Nanobody edits against a bacterial carbon-nitrogen hydrolase

The target is a bacterial nitrilase-related carbon-nitrogen hydrolase, possibly a single domain of it. The site is a largely hydrophobic patch of beta strands and neighbouring loops.

Target sequence: RFEREDWDIAPGHGLQVFDTALGKIGVIICYDAEFPLLARALVDAGAEILLAPSCTETLAGYTRVKVGAMARALENQCITVHAPTVGAADWCPAVDANTGAAAIYGPPDLGFPETGILAQTDLNQPGWAMADISLDAISRVRREGAVLNHAHWCEQEKRTTAPVTRINGA

Starting nanobody: EVQLVESGGGLVQTGGSLRLSCTASGSIDRFILMGWYRQVPGTQYELVAGILTGGLRLYEDSVKGRFTISRDNAKNTLYLQMNSLKPEDTGMYYCAGLSLRTKRFSWGQGTQVTVSS

A model of the two together, with the target as the first chain:
Amino acid sequence: RFEREDWDIAPGHGLQVFDTALGKIGVIICYDAEFPLLARALVDAGAEILLAPSCTETLAGYTRVKVGAMARALENQCITVHAPTVGAADWCPAVDANTGAAAIYGPPDLGFPETGILAQTDLNQPGWAMADISLDAISRVRREGAVLNHAHWCEQEKRTTAPVTRINGA
Amino acid sequence: EVQLVESGGGLVQTGGSLRLSCTASGSIDRFILMGWYRQVPGTQYELVAGILTGGLRLYEDSVKGRFTISRDNAKNTLYLQMNSLKPEDTGMYYCAGLSLRTKRFSWGQGTQVTVSS
Repeated sequence: RFEREDWDIAPGHGLQVFDTALGKIGVIICYDAEFPLLARALVDAGAEILLAPSCTETLAGYTRVKVGAMARALENQCITVHAPTVGAADWCPAVDANTGAAAIYGPPDLGFPETGILAQTDLNQPGWAMADISLDAISRVRREGAVLNHAHWCEQEKRTTAPVTRINGA
Repeated sequence: EVQLVESGGGLVQTGGSLRLSCTASGSIDRFILMGWYRQVPGTQYELVAGILTGGLRLYEDSVKGRFTISRDNAKNTLYLQMNSLKPEDTGMYYCAGLSLRTKRFSWGQGTQVTVSS
């Protein structure tokens, strides 16, 4: 039986892009970073940087948000900022036990490290991961990168709206 | 409501240095983005440098390598270290911060930087 009450993600509700001179900044809080369609909605609205504040108590929780942030940077050719201690007062309670590492991720392509990691702290080290980048880095990689993930995203739609063929075997 | 007050502007010769400060009346931890903007007379505001929560720093191409943005959360202060100044850097420099809670920018009053030949 279909159930929808286990989590409350409403596209278009509560998703916001802050229009700044740096470009548009989206916020994907914690669990939201694990879902590609939420981040893509922000990117389609123009976001080039996604801030991922989180309050995680376990290594597994931290790792899920880390994996999400890296994937969002790859598939959207954007920068994601994983900030485990940011915004604890507004959207989740402060966490006494900090499990995580601050990091900044980007697409592993033109103008960015081959690992997709611009900076990261050691696990459970307090503070920020610092990185410097030019304002045009995202627009440049989206135009001139070795791959064009951002521009080619919509090409998935024909393939994902077609029925999936089930092939039965013995 | 947090107020931002800039200081450190002034007259300096080409090749000189200035350090701008932006002191907040409250905690700057509330800002997901802080930045320095400048307005050259007769032009629009342009971003010079920004710093996001988490440590990402972004620079306009014309100042990258010469200017350094930093923040000191304990002192509730944003800085812009300006080296190798050029006459083209002349303008009114404003500090700004974007709060996630209020979804509003806070702006300072500006500090004048004049670079002479």

Numbering is sequential along each chain, with no antibody scheme. All structures and binding effects here are computed, and none has been measured. Each mutant is compared with the working design, the best so far.

Q: Binder Arg101, in CDR3, forms a salt bridge with target Asp90. What does R101S do?

A: Predicted affinity is about the same, so arginine stays. Serine hardly reaches Asp90, suggesting that the bridge contributes little.

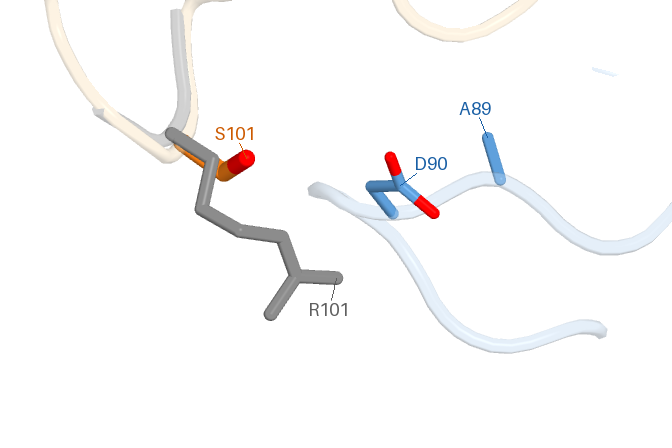
R101S near target Ala89 and Asp90, with the old side chain gray, the new one orange and target residues blue. These views use one predicted model apiece and draw its polar contacts as dashes; the text follows the consensus of the predictions, so the two can differ.

Q: Binder Tyr59, in CDR2, rests on target Asp132 and makes backbone hydrogen bonds to Ile133 and Leu135. How does Y59H fare?

A: The modelled interaction gets weaker, and the edit is dropped. Histidine only grazes those residues, and the lost backbone bonds are the likely cost.

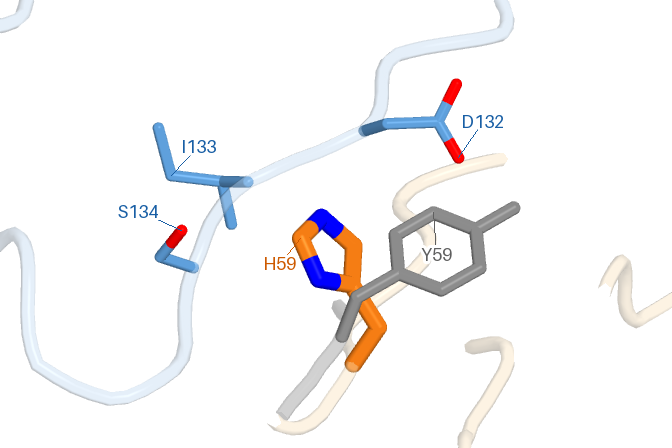
Y59H beside target Asp132, Ile133 and Ser134.

Q: Binder Leu56, in CDR2, nestles among target Ile49, Ile79, Val81, Ile104 and Ile133. What follows from L56A?

A: Predicted affinity decreases, so leucine remains. Alanine reaches only Ile104 and probably leaves this hydrophobic pocket underfilled.

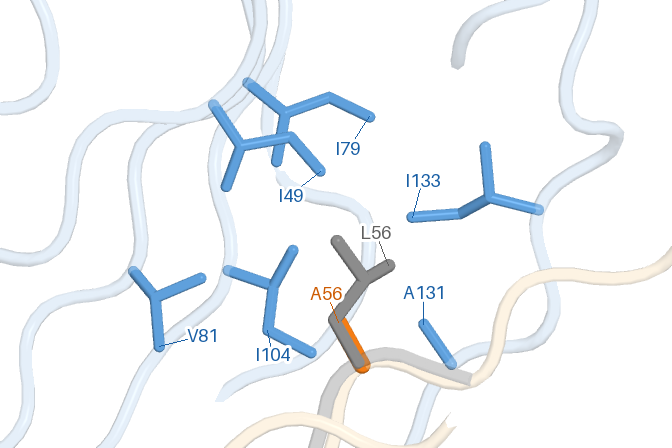
L56A among target Ile49, Ile79, Val81, Ile104 and Ile133.

Q: Binder Ile32, in CDR1, touches target Leu51. In CDR2, Arg57 lies against Met130, salt-bridges Asp132 and pairs its backbone with Ala131 and Ile133, while Leu58 contacts Leu22, Ile49, Ile133 and Leu135. What about I32Q, R57N and L58F together?

A: The mutant underperforms badly in silico and is discarded. Gln32 shifts to target Trp91, Asn57 keeps the backbone pairing but trades the salt bridge for a hydrogen bond, and Phe58 retains leucine's partners. Lost charge pairing and hydrophobic contact may both matter, but no edit is isolated.

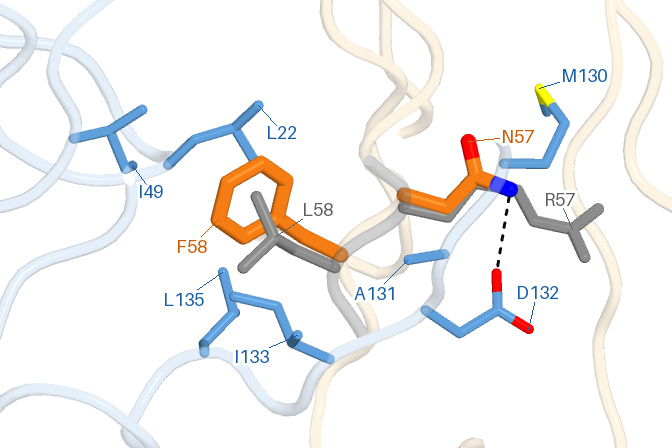
R57N and L58F with target Leu22, Ile49, Asp132, Ile133 and Leu135.

Q: Binder Gly55, in CDR2, makes a backbone hydrogen bond to target Ala131. What is the effect of G55A?

A: Predicted affinity is lower, and glycine is retained. Alanine keeps that bond and touches target Trp128, but binder Gly54 loses its backbone bond to Ala129 and binder Ile51 leaves Trp128. Even a methyl group seems to displace this turn.

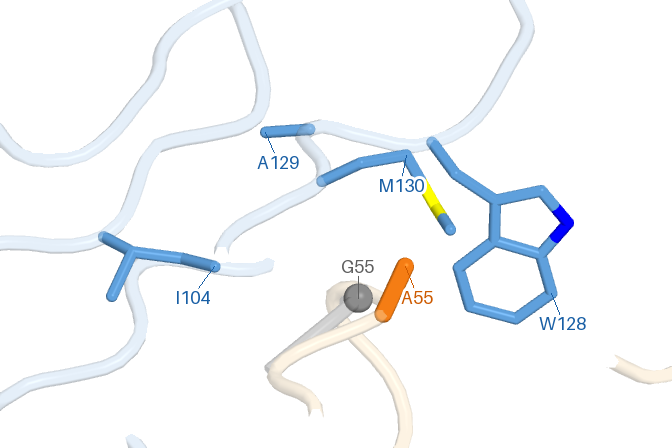
G55A near target Ile104, Trp128, Ala129 and Met130.

Q: How does Y59L affect the design, given binder Tyr59's contact with target Asp132 and backbone bonds to Ile133 and Leu135?

A: It underperforms in silico and is set aside. Leucine still touches Asp132, but the backbone bonds vanish, as with histidine. In this setting tyrosine may hold the backbone in position.

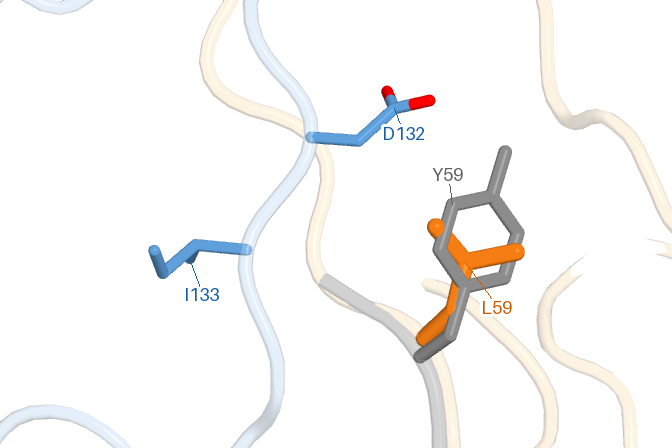
Y59L beside target Asp132 and Ile133.

Q: Binder Leu58 sits against target Leu22, Ile49, Ile133 and Leu135. What does L58Y do?

A: Predicted affinity increases, and this becomes the working design. Tyrosine touches only Leu22 and Leu135, but binder Thr53 gains target Leu51 and binder Ile51 gains Met130, while some other contacts lapse. CDR2 may settle more favorably, though the contacts give no clear explanation.

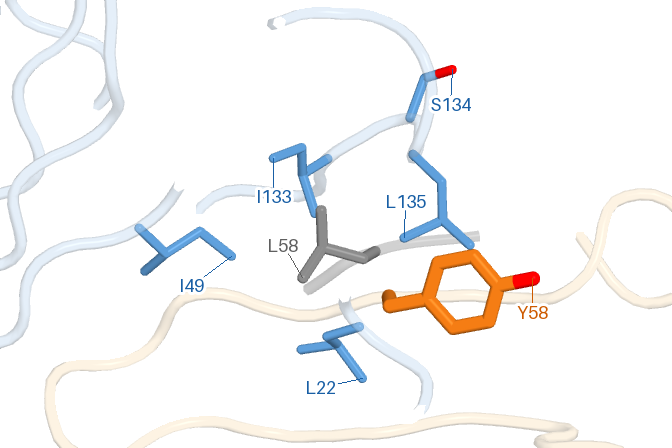
L58Y with target Leu22, Ile49, Ile133 and Leu135.

Q: Binder Arg101 now touches target Asp90 without a salt bridge. What happens with R101S here?

A: The modelled interaction is essentially unchanged, and the edit is not adopted. Serine hydrogen-bonds to Asp90, apparently to little effect.

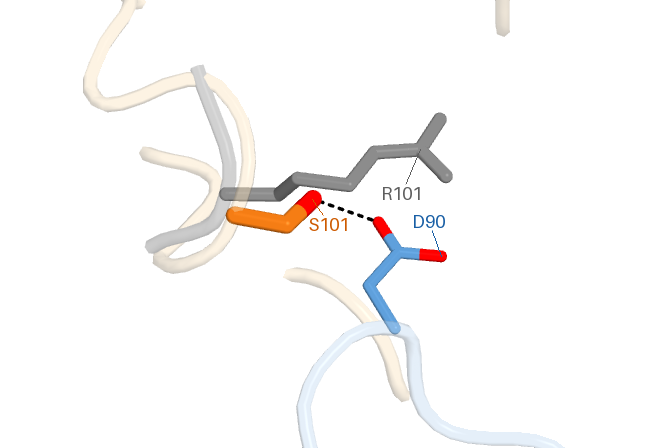
R101S beside target Asp90.

Q: Binder Thr53, in CDR2, contacts target Leu51 and Trp128. How does T53Y compare?

A: The modelled interaction gets stronger, so the edit is carried forward. Tyrosine keeps both partners and adds Ala83 and Trp91. Its ring probably covers hydrophobic surface beyond threonine's reach, outweighing the loss of binder Gly54's backbone bond to Ala129.

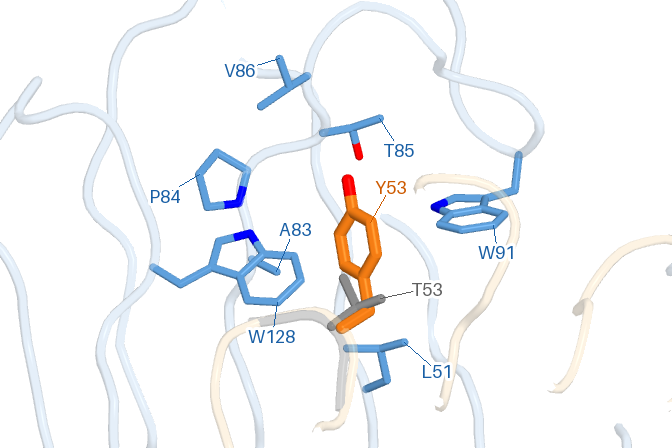
T53Y among target Leu51, Ala83, Trp91 and Trp128.

Q: In CDR2, binder Leu52 touches target Ile25 and Val81, Tyr53 covers Leu51, Ala83, Trp91 and Trp128, and Arg57 meets Met130, pairs with the target backbone and salt-bridges Asp132. What comes of L52I, Y53Q and R57L?

A: Predicted affinity falls, and none is kept. Ile52 contacts Leu22, Ile25 and Ile49, Gln53 gives up Ala83 and Trp91, and Leu57 keeps the backbone pairing but loses Asp132. Removing the ring, the charge or both could be responsible.

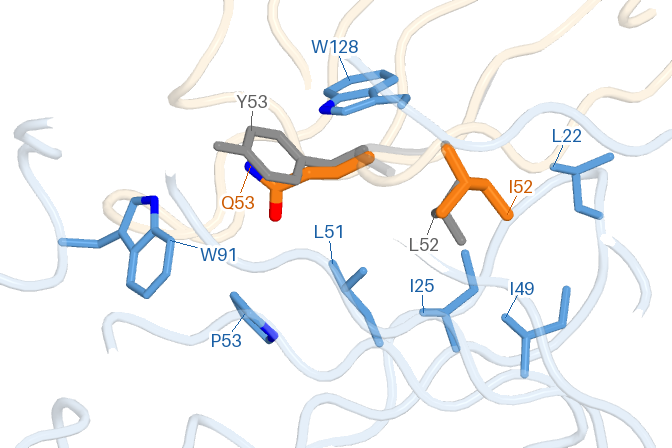
Y53Q and L52I with target Leu22, Ile25, Ile49, Leu51, Trp91 and Trp128.

Q: Binder Gly55 bonds to target Ala131's backbone, Leu56 fills the pocket around Ile49 and Ile104, and Leu98, in CDR3, touches Phe18. What about G55K, L56I and L98G?

A: Predicted affinity is far lower, so the working design stands. The mutant has no reliable modelled placement, leaving its contacts unknown. Lysine crowding the turn would fit the G55A result, but any of the edits may contribute.

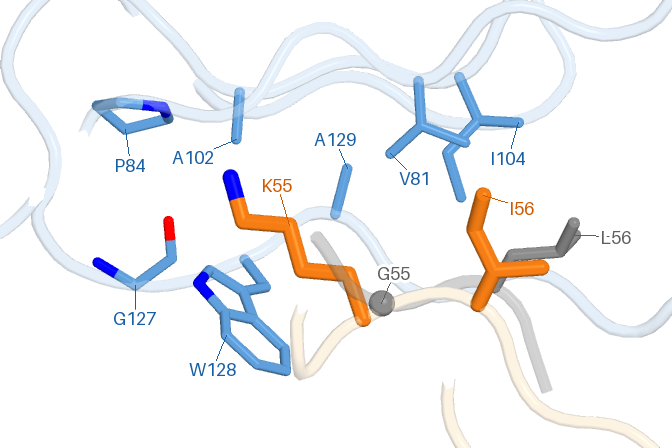
L56I and G55K, laid onto the working design's pose, near target Val81, Ile104, Trp128 and Ala129.

Q: Binder Tyr53 spans target Leu51, Ala83, Trp91 and Trp128, Gly54 skims the surface around Val81 and Ala129, and Lys103, in CDR3, lies on Gln16 and Phe18. How do Y53I, G54V and K103G fare?

A: The modelled interaction gets much weaker, and the mutant is rejected. Ile53 and Gly103 make only glancing contact. Val54 presses against Val81, Ala83, Ala102 and Ile104 and bonds to Ala129's backbone, while binder Ile51 loses Trp128 and Met130. Losing the ring and crowding the turn are both plausible causes.

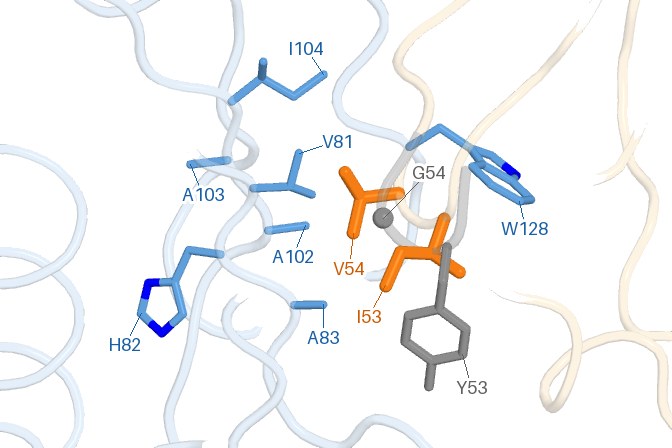
G54V and Y53I near target Val81, Ala83, Ala102, Ile104 and Trp128.

Q: Binder Leu33, in CDR1, contacts target Thr20 and Leu22, Tyr53 lies between Leu51, Ala83, Trp91 and Trp128, and Gly54 brushes the surface alongside. What do L33F, Y53F and G54E do?

A: Predicted affinity drops sharply, and these edits are dropped too. Phe33 loses Thr20, Phe53 gains Pro53 but leaves both tryptophans, and Glu54 lies against Ala83 and Trp128. A carboxylate in such hydrophobic surroundings is probably costly, though its share cannot be separated.

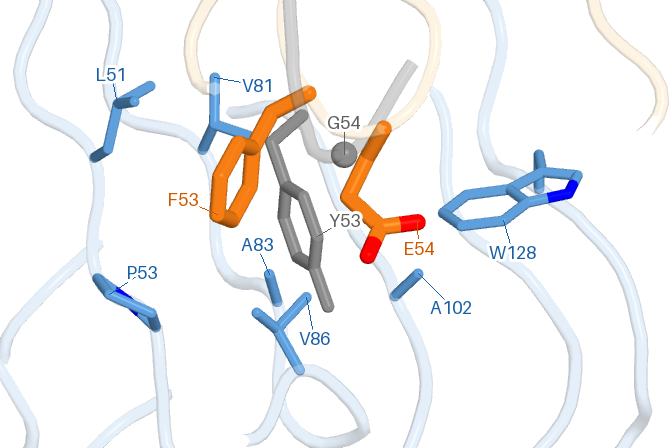
Y53F and G54E near target Leu51, Pro53, Ala83 and Trp128.

Q: Binder Leu52 touches target Ile25 and Val81, Tyr59 now contacts only Asp132, and Leu100, in CDR3, meets Phe18, Val27 and Trp91. What results from L52V, Y59L and L100F?

A: The mutant outperforms in silico and becomes the working design. Val52 contacts Ile25 and Leu51, Phe100 covers Val27 and Leu51, and Leu59 has no lasting contact. Binder Tyr53 trades Leu51 and Trp91 for Pro53. Closer hydrophobic packing around target Leu51 may explain the gain, though no edit can be credited alone. Y59L may cost less now because the backbone bonds at that position were already gone.

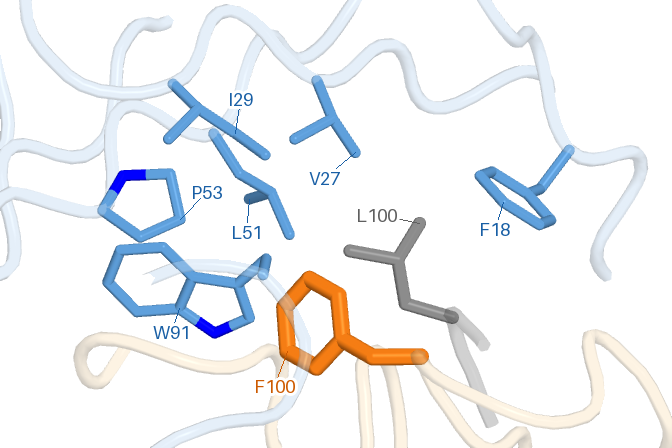
L100F among target Phe18, Val27, Leu51 and Trp91.

Q: Binder Lys103 lies along target Gln16 and Phe18. What does K103G do by itself?

A: Predicted affinity holds roughly level, and lysine stays. Glycine makes little contact, but binder Phe100 gains a backbone bond to target Ala10 and Arg101 a salt bridge to Asp8, which may compensate.

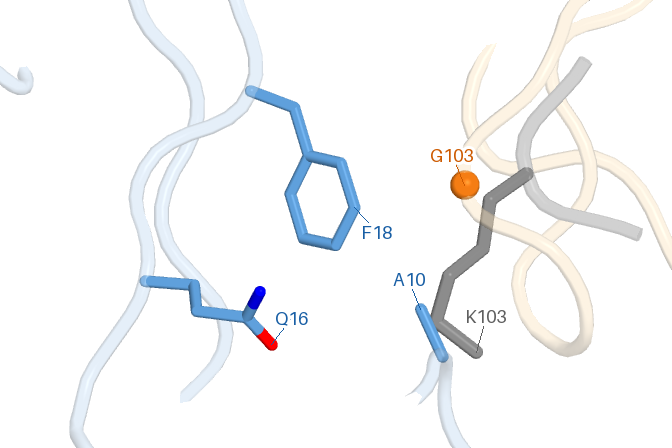
K103G near target Ala10, Gln16 and Phe18.

Q: In the working design, binder Arg101 has no persistent target contact. How does R101S fare in this setting?

A: Again predicted affinity is about unchanged, and arginine remains. Serine just grazes target Asp90, consistent with a peripheral position.

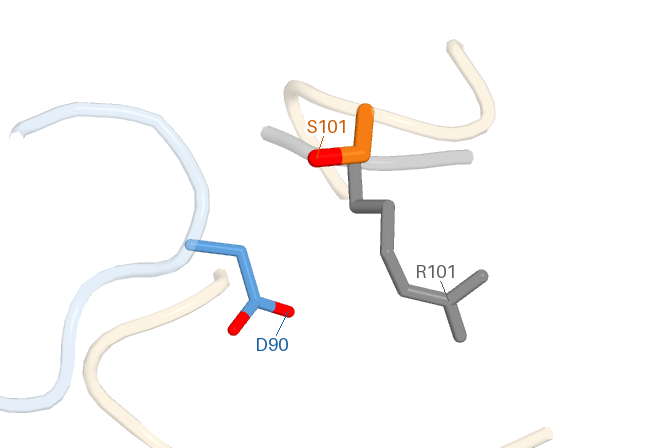
R101S near target Asp90.

The best design overall carries L52V, T53Y, L58Y, Y59L and L100F. Its predicted affinity is far higher than the starting nanobody's, and its interface is modelled with confidence.

Final sequence: EVQLVESGGGLVQTGGSLRLSCTASGSIDRFILMGWYRQVPGTQYELVAGIVYGGLRYLEDSVKGRFTISRDNAKNTLYLQMNSLKPEDTGMYYCAGLSFRTKRFSWGQGTQVTVSS

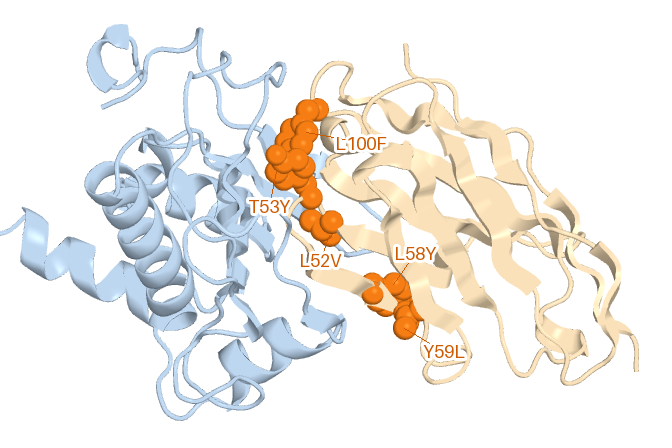
The whole final complex, with the target pale blue, the binder pale orange and side chains that differ from the start as orange spheres.

The predictions favor a binder whose CDR2 pairs backbone to backbone with target Ala131 and Ile133 and covers the adjacent hydrophobic sheet. Binder position 56 suits leucine, filling the pocket of target Ile49, Ile79, Ile104 and Ile133. Tyrosine is favored at binder position 53, reaching target Ala83 and Trp128, and at 58, against Leu22 and Leu135. Binder Val52 and Phe100 fit around target Leu51, although they were tried only as part of a group. Arginine at 57 complements target Asp132, but its replacement was never tested alone.

The predictions argue against shrinking binder Leu56, adding side chains at Gly55 or, less certainly, Gly54, and replacing Tyr59 while it still makes backbone bonds to the target. Binder positions 101 and 103 appear tolerant, with little predicted dependence on their positive charges.